# Side-chain swaps in an antibody Fv against a Synechocystis putative carboxymethylenebutenolidase

The site on this putative carboxymethylenebutenolidase from Synechocystis sp. posed a mixed chemical problem. A helix rich in charged residues lay beside loops bearing both hydrophobic and polar groups, so a binder had to cover nonpolar surface without leaving buried polar atoms unpaired. Every structure and outcome described here was computed, and binding was never measured.

Target sequence: MTVDIKTTLVTIPNQNLQIAGYLAEPVAVGQYPVVIVIQEIFGVNSHIRDVTERVAKEGYVAIAPAIYQRQAPGFEEGYTPEGIEAGRKLKDQTSSAEILSDLEATIAYAQTLPNVKPEEVGLIGFCFGGWIVYLGASLPTVKATASFYGAGIPHWAPGTAEPPITYTDKIQGTLYAFFGLEDTSIPMADTEQIEQALTKYQVNHKIFRYPGADHGFFCDQRASYNAEAAADAWQKVKQLFQTELK

Starting antibody Fv: VH: QVQLVQSGAEVKKPGSSVKVSCKASGGTFSDYTINWVRQAPGQGLEWMGGIIPIFGTANYAQKFQGRVTITADKSTSTAYMELSSLRSEDTAVYYCARDKYDIWSGYEGMDVWGQGTTVTVSS VL: QSVLTQPPSASGTPGQRVTISCSGSSSNIGSDTVNWYQQLPGTAPKLLIYDNNQRPSGVPDRFSGSKSGTSASLAISGLQSEDEADYYCAAWDDSLSGVVFGGGIKLTVL

Predicted complex (target, then binder):
Amino acid sequence: MTVDIKTTLVTIPNQNLQIAGYLAEPVAVGQYPVVIVIQEIFGVNSHIRDVTERVAKEGYVAIAPAIYQRQAPGFEEGYTPEGIEAGRKLKDQTSSAEILSDLEATIAYAQTLPNVKPEEVGLIGFCFGGWIVYLGASLPTVKATASFYGAGIPHWAPGTAEPPITYTDKIQGTLYAFFGLEDTSIPMADTEQIEQALTKYQVNHKIFRYPGADHGFFCDQRASYNAEAAADAWQKVKQLFQTELK
Amino acid sequence: QVQLVQSGAEVKKPGSSVKVSCKASGGTFSDYTINWVRQAPGQGLEWMGGIIPIFGTANYAQKFQGRVTITADKSTSTAYMELSSLRSEDTAVYYCARDKYDIWSGYEGMDVWGQGTTVTVSS
Amino acid sequence: QSVLTQPPSASGTPGQRVTISCSGSSSNIGSDTVNWYQQLPGTAPKLLIYDNNQRPSGVPDRFSGSKSGTSASLAISGLQSEDEADYYCAAWDDSLSGVVFGGGIKLTVL
Repeated sequence: MTVDIKTTLVTIPNQNLQIAGYLAEPVAVGQYPVVIVIQEIFGVNSHIRDVTERVAKEGYVAIAPAIYQRQAPGFEEGYTPEGIEAGRKLKDQTSSAEILSDLEATIAYAQTLPNVKPEEVGLIGFCFGGWIVYLGASLPTVKATASFYGAGIPHWAPGTAEPPITYTDKIQGTLYAFFGLEDTSIPMADTEQIEQALTKYQVNHKIFRYPGADHGFFCDQRASYNAEAAADAWQKVKQLFQTELK
Repeated sequence: QVQLVQSGAEVKKPGSSVKVSCKASGGTFSDYTINWVRQAPGQGLEWMGGIIPIFGTANYAQKFQGRVTITADKSTSTAYMELSSLRSEDTAVYYCARDKYDIWSGYEGMDVWGQGTTVTVSS
Repeated sequence: QSVLTQPPSASGTPGQRVTISCSGSSSNIGSDTVNWYQQLPGTAPKLLIYDNNQRPSGVPDRFSGSKSGTSASLAISGLQSEDEADYYCAAWDDSLSGVVFGGGIKLTVL
């Protein structure tokens, strides 16, 4: 059952940085858990804004921070060769420490909102955002994480940082990871390493693998969209947040 | 081992169109950029455009905008380049080439090239 | 006129080191990686160097690439007669939103 929402462009302070954010929230008076929605390499584009609204319609305060605020304020691209080139360059210029700091700032900002339940934080992210929310799940305030086709979790980080898999022992919340079996950016072995790490450190988790689904299968604005996988994954996300965010 | 196999040579009249196919065998091409590059006799390489099959979007060199259409069919692992309003200057060898463009890991360049398709435009 | 500038020809003798240049701009080589292609007569191009200085499997280590600012170089050490070919640099160009090639350089081995 969905609810009426409103959307607002906001500014999330983090020390000297003013991070642009897309906020979607129920219009009805109440106290709602917060869900942070994390972009792909393309910025907070029409797809990420749509997901932010979908989360809010399920009864959450949803906020999408601009991960590229330091590198390219206002960056937004579509699903084109030039968009991929620009977005990939920006991804490689990010810093894990700055991403974690910006996630903490986003949580702190959300806690200033009068309609947000304190201590009820969820994460959802796609591709690069799937990588980011896995890393962000290590933050102690995060109760639920939905990581979609997060590439490089076992073996990549910008600069000389450690990959997100090395933070698995710090994850206290529940983590659902979603992968397409046709996704060549994420070999089967990577998904197995992730599952082994989550099991080793006794993280409450589920791994969903979708036959016939490719990278970006959740995005209905791309040729890779897989309606069956996307619908199933969305049901799993709703269940995760309903169970873990109260 | 991936190979790109192109359709055969074509002789065309000015004003007509040509559609060249490029089929990947020994693997899939949906996770690559498929580029079209032509070479007129005695001339250098000229990029015409490319398509990323996972996104279903193409881009084109400005010189060919409006005359070229690049498409892909994931079910058959085949890309197509159609060039319309042909003129004698379009006589060339047309190559398809894959570029491993993993949005995550970066480039390996155009590492697999088709054998080329000769298109001759004469009246 | 090509967006990337290469000299039209170069020559060397067997055993020599030859350097082939490629000049671009901030919208291409200055902001993106450079690839190099070798084309033997009558054949399709072959990837020789990618990501400025990486060699694909099967390319000998006597081929090396480098990039500085808006210029790139391909070096061939221990020149051999089979290296006689045309060589093209290539890069993505942000302002043109596409791939650009150099005009090609014909290397002659004397």

Residues were numbered sequentially along each chain. Each mutant was compared with its template, the best design up to that point.

## Heavy-chain F55W, D102H, I103Q and Y107K

Heavy-chain F55 rested against target Y79, I84 and R222. In CDR-H3, D102 hydrogen-bonded to target S185, I103 touched target I84, C127 and H215, and Y107 met target E85. With these swaps, the complex was predicted to form less readily. No reliable binding position emerged, so contacts could not explain the decline.

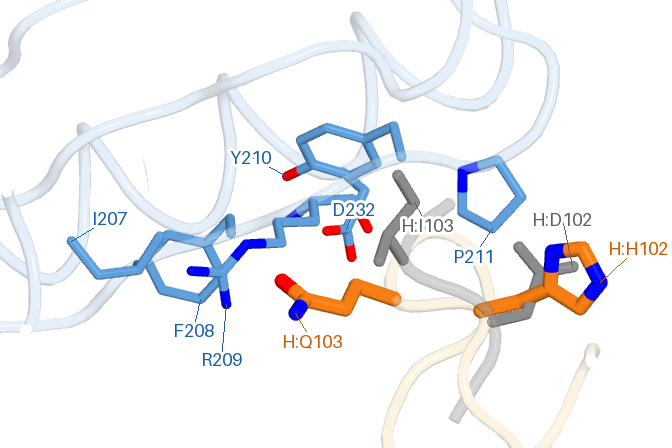
Heavy-chain I103Q and D102H near target F208, R209 and Y210, with the old binder laid onto the new pose (old side chains gray, new orange, target blue). Here and below, any dashes link polar atoms that lie close in one sampled model; the text follows the consensus of the predictions, so the two can differ.

## Heavy-chain D31S, I54M and E108S

Heavy-chain I54 touched target S224, whereas heavy-chain D31 and E108 had no steady partner. This mutant was predicted to preserve affinity and was not adopted. Heavy-chain S31 hydrogen-bonded to target T184 and heavy-chain M54 reached target H215, but heavy-chain Y107 left target E85, possibly offsetting the gains.

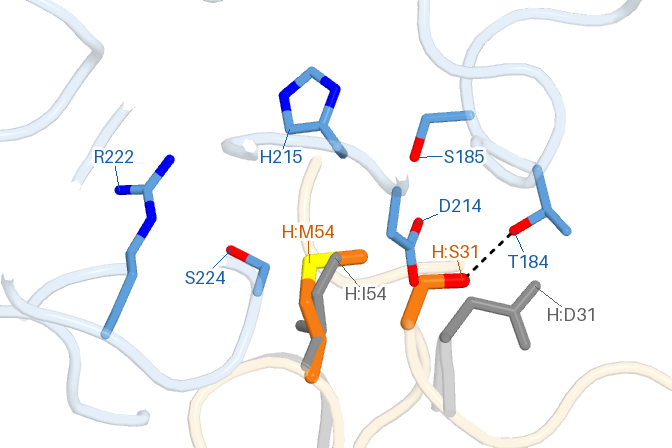
Heavy-chain I54M and D31S with target T184, H215 and S224.

## Heavy-chain D31S, T33Y, I103F, Y107W and E108S

Of these heavy-chain residues, only I103 (against target I84, C127 and H215) and Y107 (against target E85) made steady contacts. The result was a far tighter predicted binder, which became the template.

Heavy-chain F103 kept the old partners and added target I41, while heavy-chain Y33 settled against target P81. Heavy-chain S31 and S30 hydrogen-bonded to target T184 and D214, respectively, and heavy-chain W107 only grazed the helix. The rings at 33 and 103 plausibly covered more nonpolar surface, although no swap was isolated.

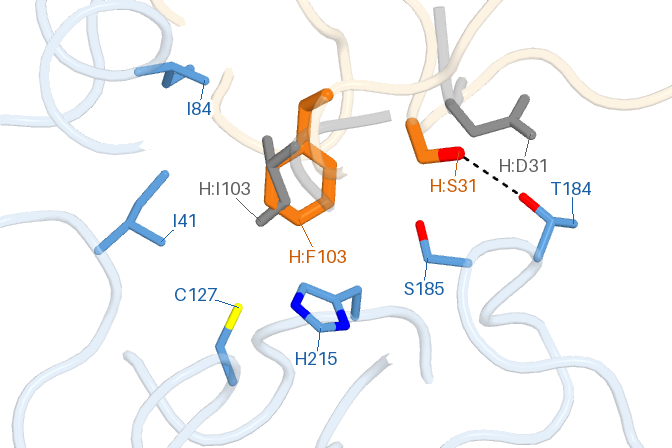
Heavy-chain I103F and D31S with target I41, I84, T184 and H215.

## Heavy-chain T57N, Y101T and W107Y

In the heavy chain, T57 touched target T80, Y101 lacked a steady partner, and W107 brushed target E85 and R88. The swaps brought a decline in predicted binding and were dropped. Heavy-chain N57 touched target Y79 as well as T80, and heavy-chain Y107 still grazed target E85, so the contacts offered no clear cause.

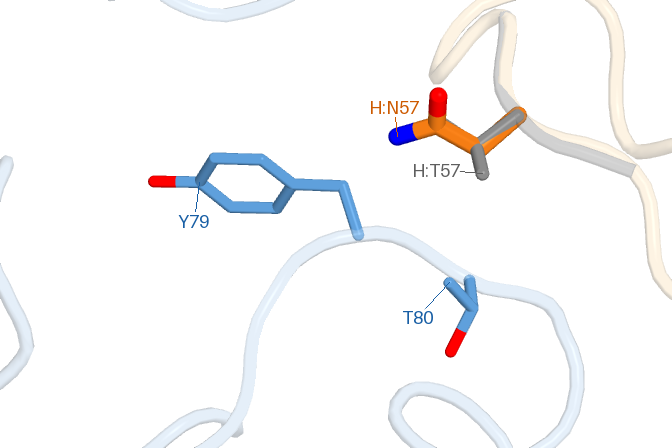
Heavy-chain T57N with target Y79 and T80.

## Heavy-chain T57Y, F103T and G106R with light-chain D32W

Heavy-chain T57 met target T80, heavy-chain F103 lay among target I41, I84, C127 and H215, and heavy-chain G106 skimmed target E85 and R88. Light-chain D32 formed a salt bridge with target K89. After the swaps, the complex was expected to form far less readily, and the template stood. The mutant could not be placed reliably, leaving the removal of the ring or the acid as unconfirmed explanations.

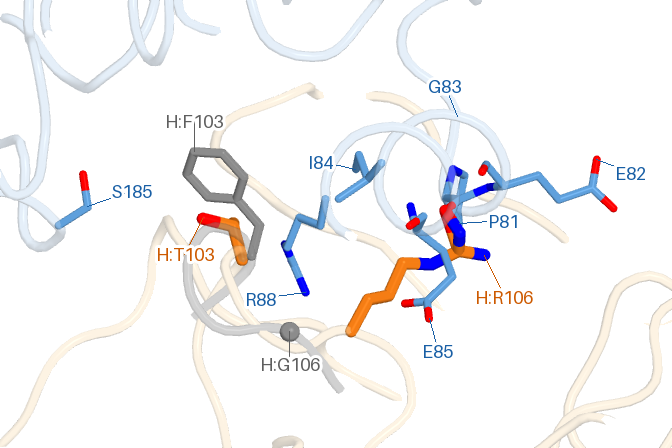
Heavy-chain G106R and F103T with target I84, E85 and R88.

## Heavy-chain G50A and W107Y

Heavy-chain G50 grazed target P81, as heavy-chain W107 did target E85 and R88. The mutant was modelled as affinity-preserving and was not kept. Heavy-chain A50 remained marginal and heavy-chain Y107 gained a backbone hydrogen bond to target E85, perhaps balanced by the lost bond between heavy-chain D102 and target S185.

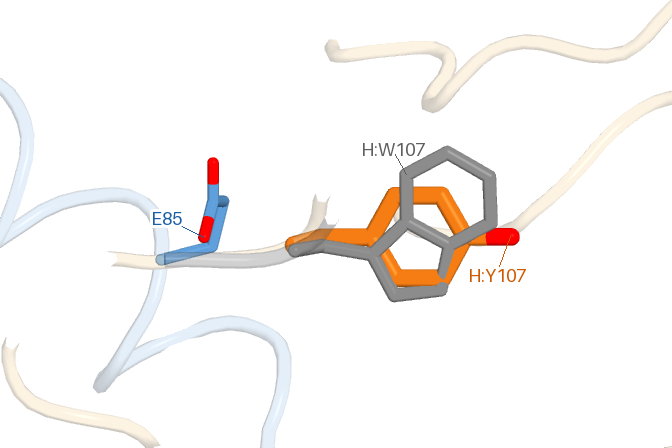
Heavy-chain W107Y with target E85.

## Heavy-chain S30T, S31Q, F55I and F103Y with light-chain D94Y

Heavy-chain S30 and S31 hydrogen-bonded to target D214 and T184. Heavy-chain F55 contacted target F42, Y79, I84 and R222, heavy-chain F103 contacted target I41, I84, C127 and H215, and light-chain D94 paired with target K89. This mutant was a far looser predicted binder than the template and was discarded.

The antibody shifted on the target. Heavy-chain I55 reached only target Y79 and T80, heavy-chain Y103 lost target I41 and C127, and heavy-chain T30 had no steady partner. New hydrogen bonds from heavy-chain Q31 and light-chain Y94 apparently could not make up for the disturbed packing and lost salt bridge.

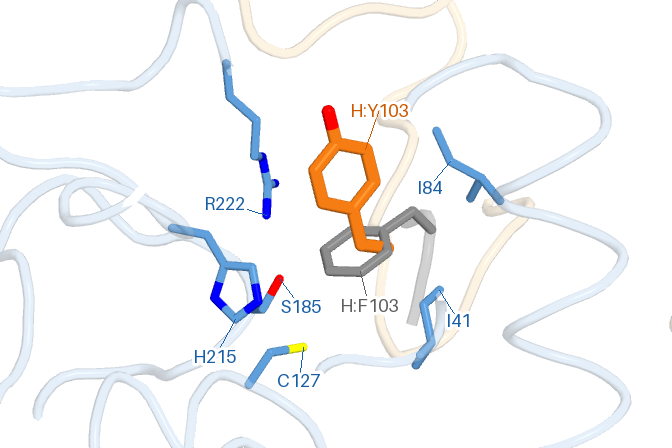
Heavy-chain F103Y with target I41, I84, C127, H215 and R222.

## Heavy-chain G27D, S31N, Y101T and W107Y with light-chain V99Y

Heavy-chain S31 bonded to target T184 and heavy-chain W107 brushed target E85 and R88, while the other positions had no steady contact. Introducing the swaps improved predicted binding, and the mutant became the template.

Heavy-chain N31 hydrogen-bonded to both target T184 and S185, as an amide with donor and acceptor groups can. Heavy-chain Y107 lay against target P81 and E85 and bonded to the proline's backbone. These bonds probably contributed. Because heavy-chain Y101T and W107Y were tolerated here, T57N became the likelier cause of the earlier decline they had shared.

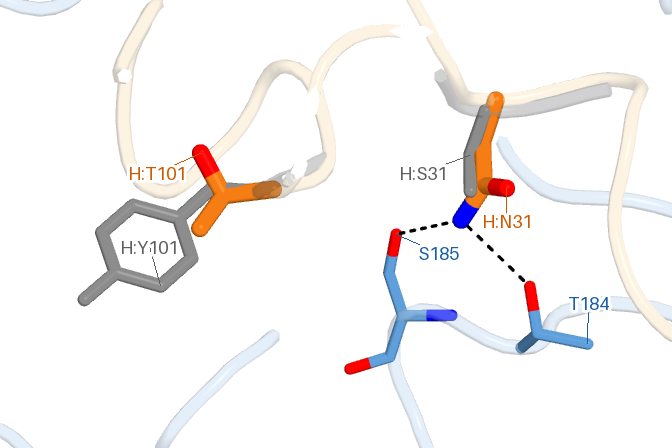
Heavy-chain S31N and Y101T with target T184 and S185.

## Heavy-chain D27G and D102E

Heavy-chain D27 had no steady partner, and heavy-chain D102 hydrogen-bonded to target S185. With both swapped, the complex was predicted to form slightly less readily, so the template stayed. Heavy-chain E102 bonded to target T184 instead, and heavy-chain N31 lost its bond to target S185. The longer acid may have fitted this polar network less well.

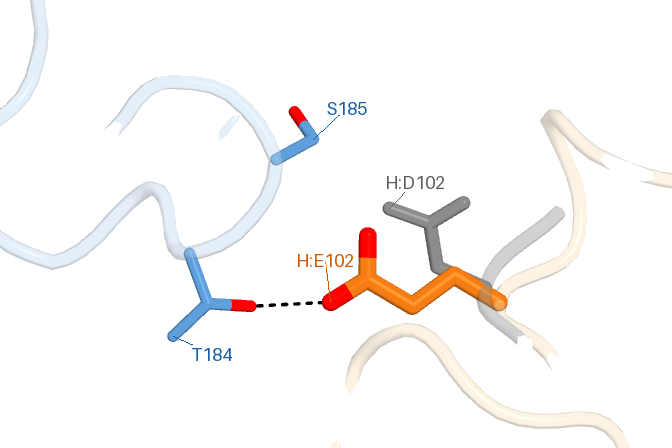
Heavy-chain D102E with target T184 and S185.

## Heavy-chain D27G and S30N

Heavy-chain S30 hydrogen-bonded to target D214, while heavy-chain D27 made no lasting contact. This mutant was computed to be slightly affinity-enhancing and became the template. Heavy-chain N30 kept the same partner and heavy-chain G27 found none, so the contacts did not explain the small gain.

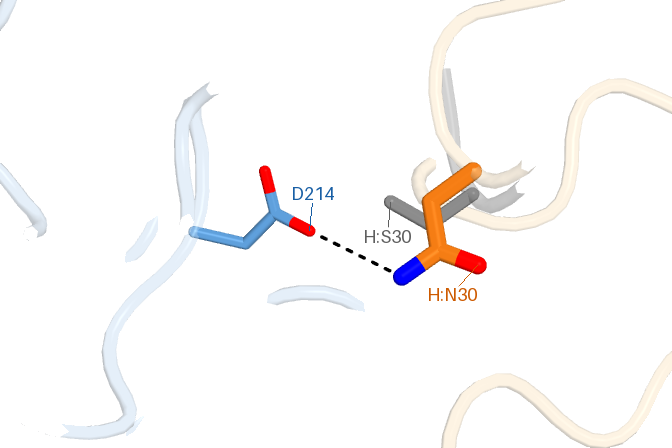
Heavy-chain S30N with target D214.

## Heavy-chain N30S and W104F

Heavy-chain N30 bonded to target D214. Heavy-chain W104 sat among target K91, C127, F128, A151 and W156, with a backbone hydrogen bond to the lysine. The resulting binder was predicted to be slightly looser and was set aside. Both hydrogen bonds survived, but heavy-chain F104 no longer reached target F128 or W156. Either the smaller ring or the return to serine could have been responsible.

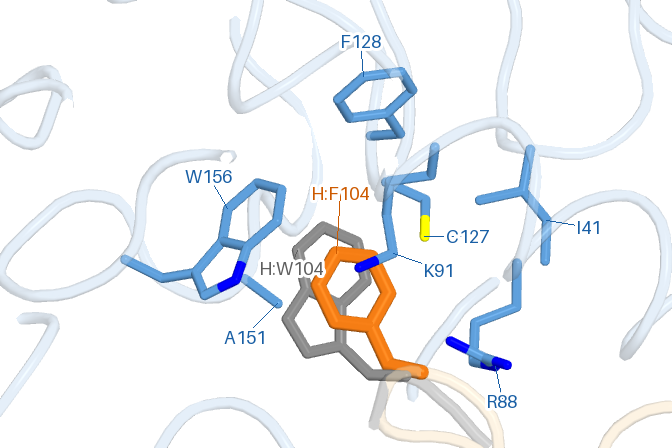
Heavy-chain W104F with target K91, F128 and W156.

## Heavy-chain T28R, N30S and W104Y

Heavy-chain T28 touched target T184, heavy-chain N30 bonded to target D214, and heavy-chain W104 occupied the pocket lined by target F128 and W156. The swaps gave no appreciable shift in predicted binding, and the template was retained. Heavy-chain R28 and S30 kept the same partners. Heavy-chain Y104 lost both aromatic neighbors but gained target I41, which may have compensated.

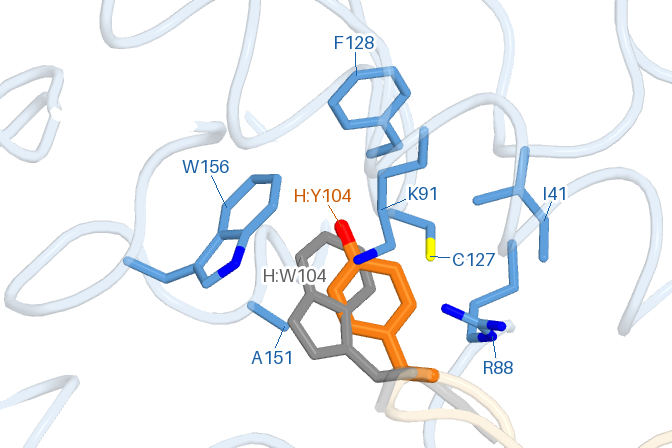
Heavy-chain W104Y with target I41, K91, F128 and W156.

## Heavy-chain N30S, F103W and W104Y

Heavy-chain N30 bonded to target D214, heavy-chain F103 rested on target I84 and H215, and heavy-chain W104 filled its pocket beside target K91. The mutant complex was predicted to form less readily, and the swaps were dropped.

Heavy-chain W103 kept its partners and added a backbone hydrogen bond to target R88. However, heavy-chain Y104 lacked the bond to target K91 and the contacts with target F128 and W156, and heavy-chain S30 only grazed target D214. The bulkier ring at 103 may have displaced its neighbors.

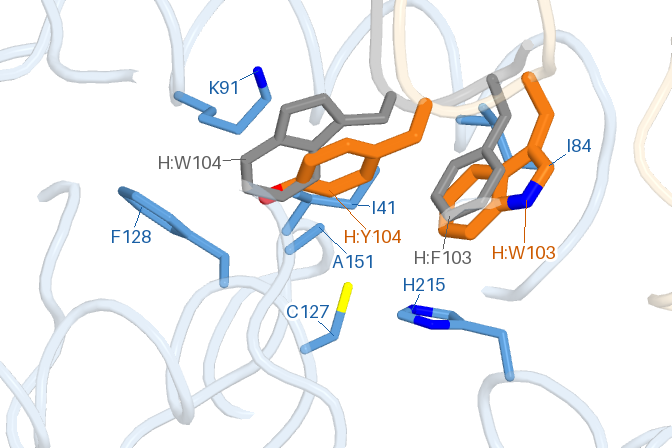
Heavy-chain W104Y and F103W with target I84, K91, C127 and H215.

## Heavy-chain Y33L

Heavy-chain Y33 lay against target P81. The swap was modelled as affinity-preserving and was not carried forward. Leucine touched the same proline, suggesting that nonpolar contact sufficed here without a ring or hydroxyl.

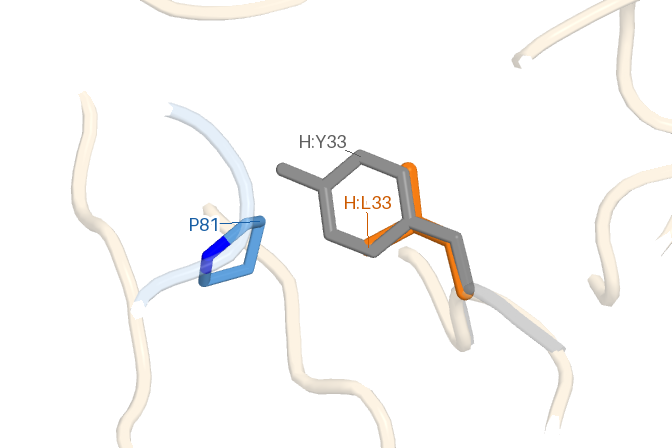
Heavy-chain Y33L with target P81.

## The resulting design and the target's preferences

The best design carried heavy-chain S30N, D31N, T33Y, Y101T, I103F and E108S with light-chain V99Y. Its interface was confidently modelled, and its predicted binding was far better than that of the starting Fv.

Final sequence: VH: QVQLVQSGAEVKKPGSSVKVSCKASGGTFNNYYINWVRQAPGQGLEWMGGIIPIFGTANYAQKFQGRVTITADKSTSTAYMELSSLRSEDTAVYYCARDKTDFWSGYSGMDVWGQGTTVTVSS VL: QSVLTQPPSASGTPGQRVTISCSGSSSNIGSDTVNWYQQLPGTAPKLLIYDNNQRPSGVPDRFSGSKSGTSASLAISGLQSEDEADYYCAAWDDSLSGYVFGGGIKLTVL

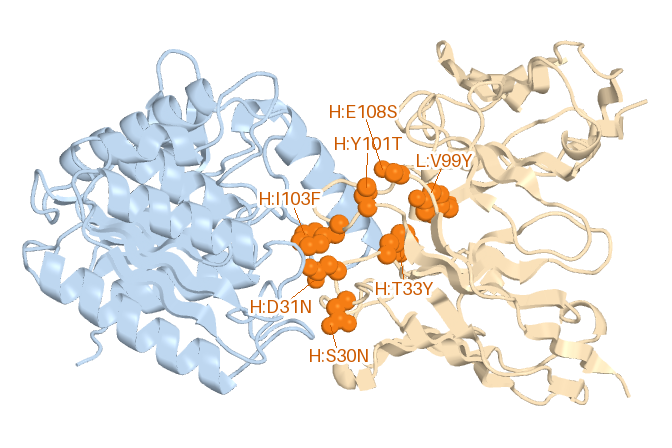
The whole final complex, with the target pale blue, the binder pale orange and side chains differing from the start as orange spheres.

The predictions favored an aromatic core in the heavy chain, with F55 and F103 around target I84 and W104 reaching target F128 and W156. Tyrosine at heavy-chain 104 was tolerated in one combination. Beside this core they favored short polar side chains: heavy-chain N30 for target D214, and heavy-chain N31 and D102 for the target loop bearing T184 and S185. Along the helix, the preferred arrangement placed tyrosine or leucine at heavy-chain 33 and tyrosine at heavy-chain 107 against target P81, with light-chain D32 and D94 pairing with target K89.

The predictions disfavored mutants with glutamine, threonine, tyrosine or tryptophan at heavy-chain 103, as well as those replacing heavy-chain F55, T57 or D102, or either of those light-chain acids. Each of these swaps came with others, so the case for avoiding any one of them remained an inference.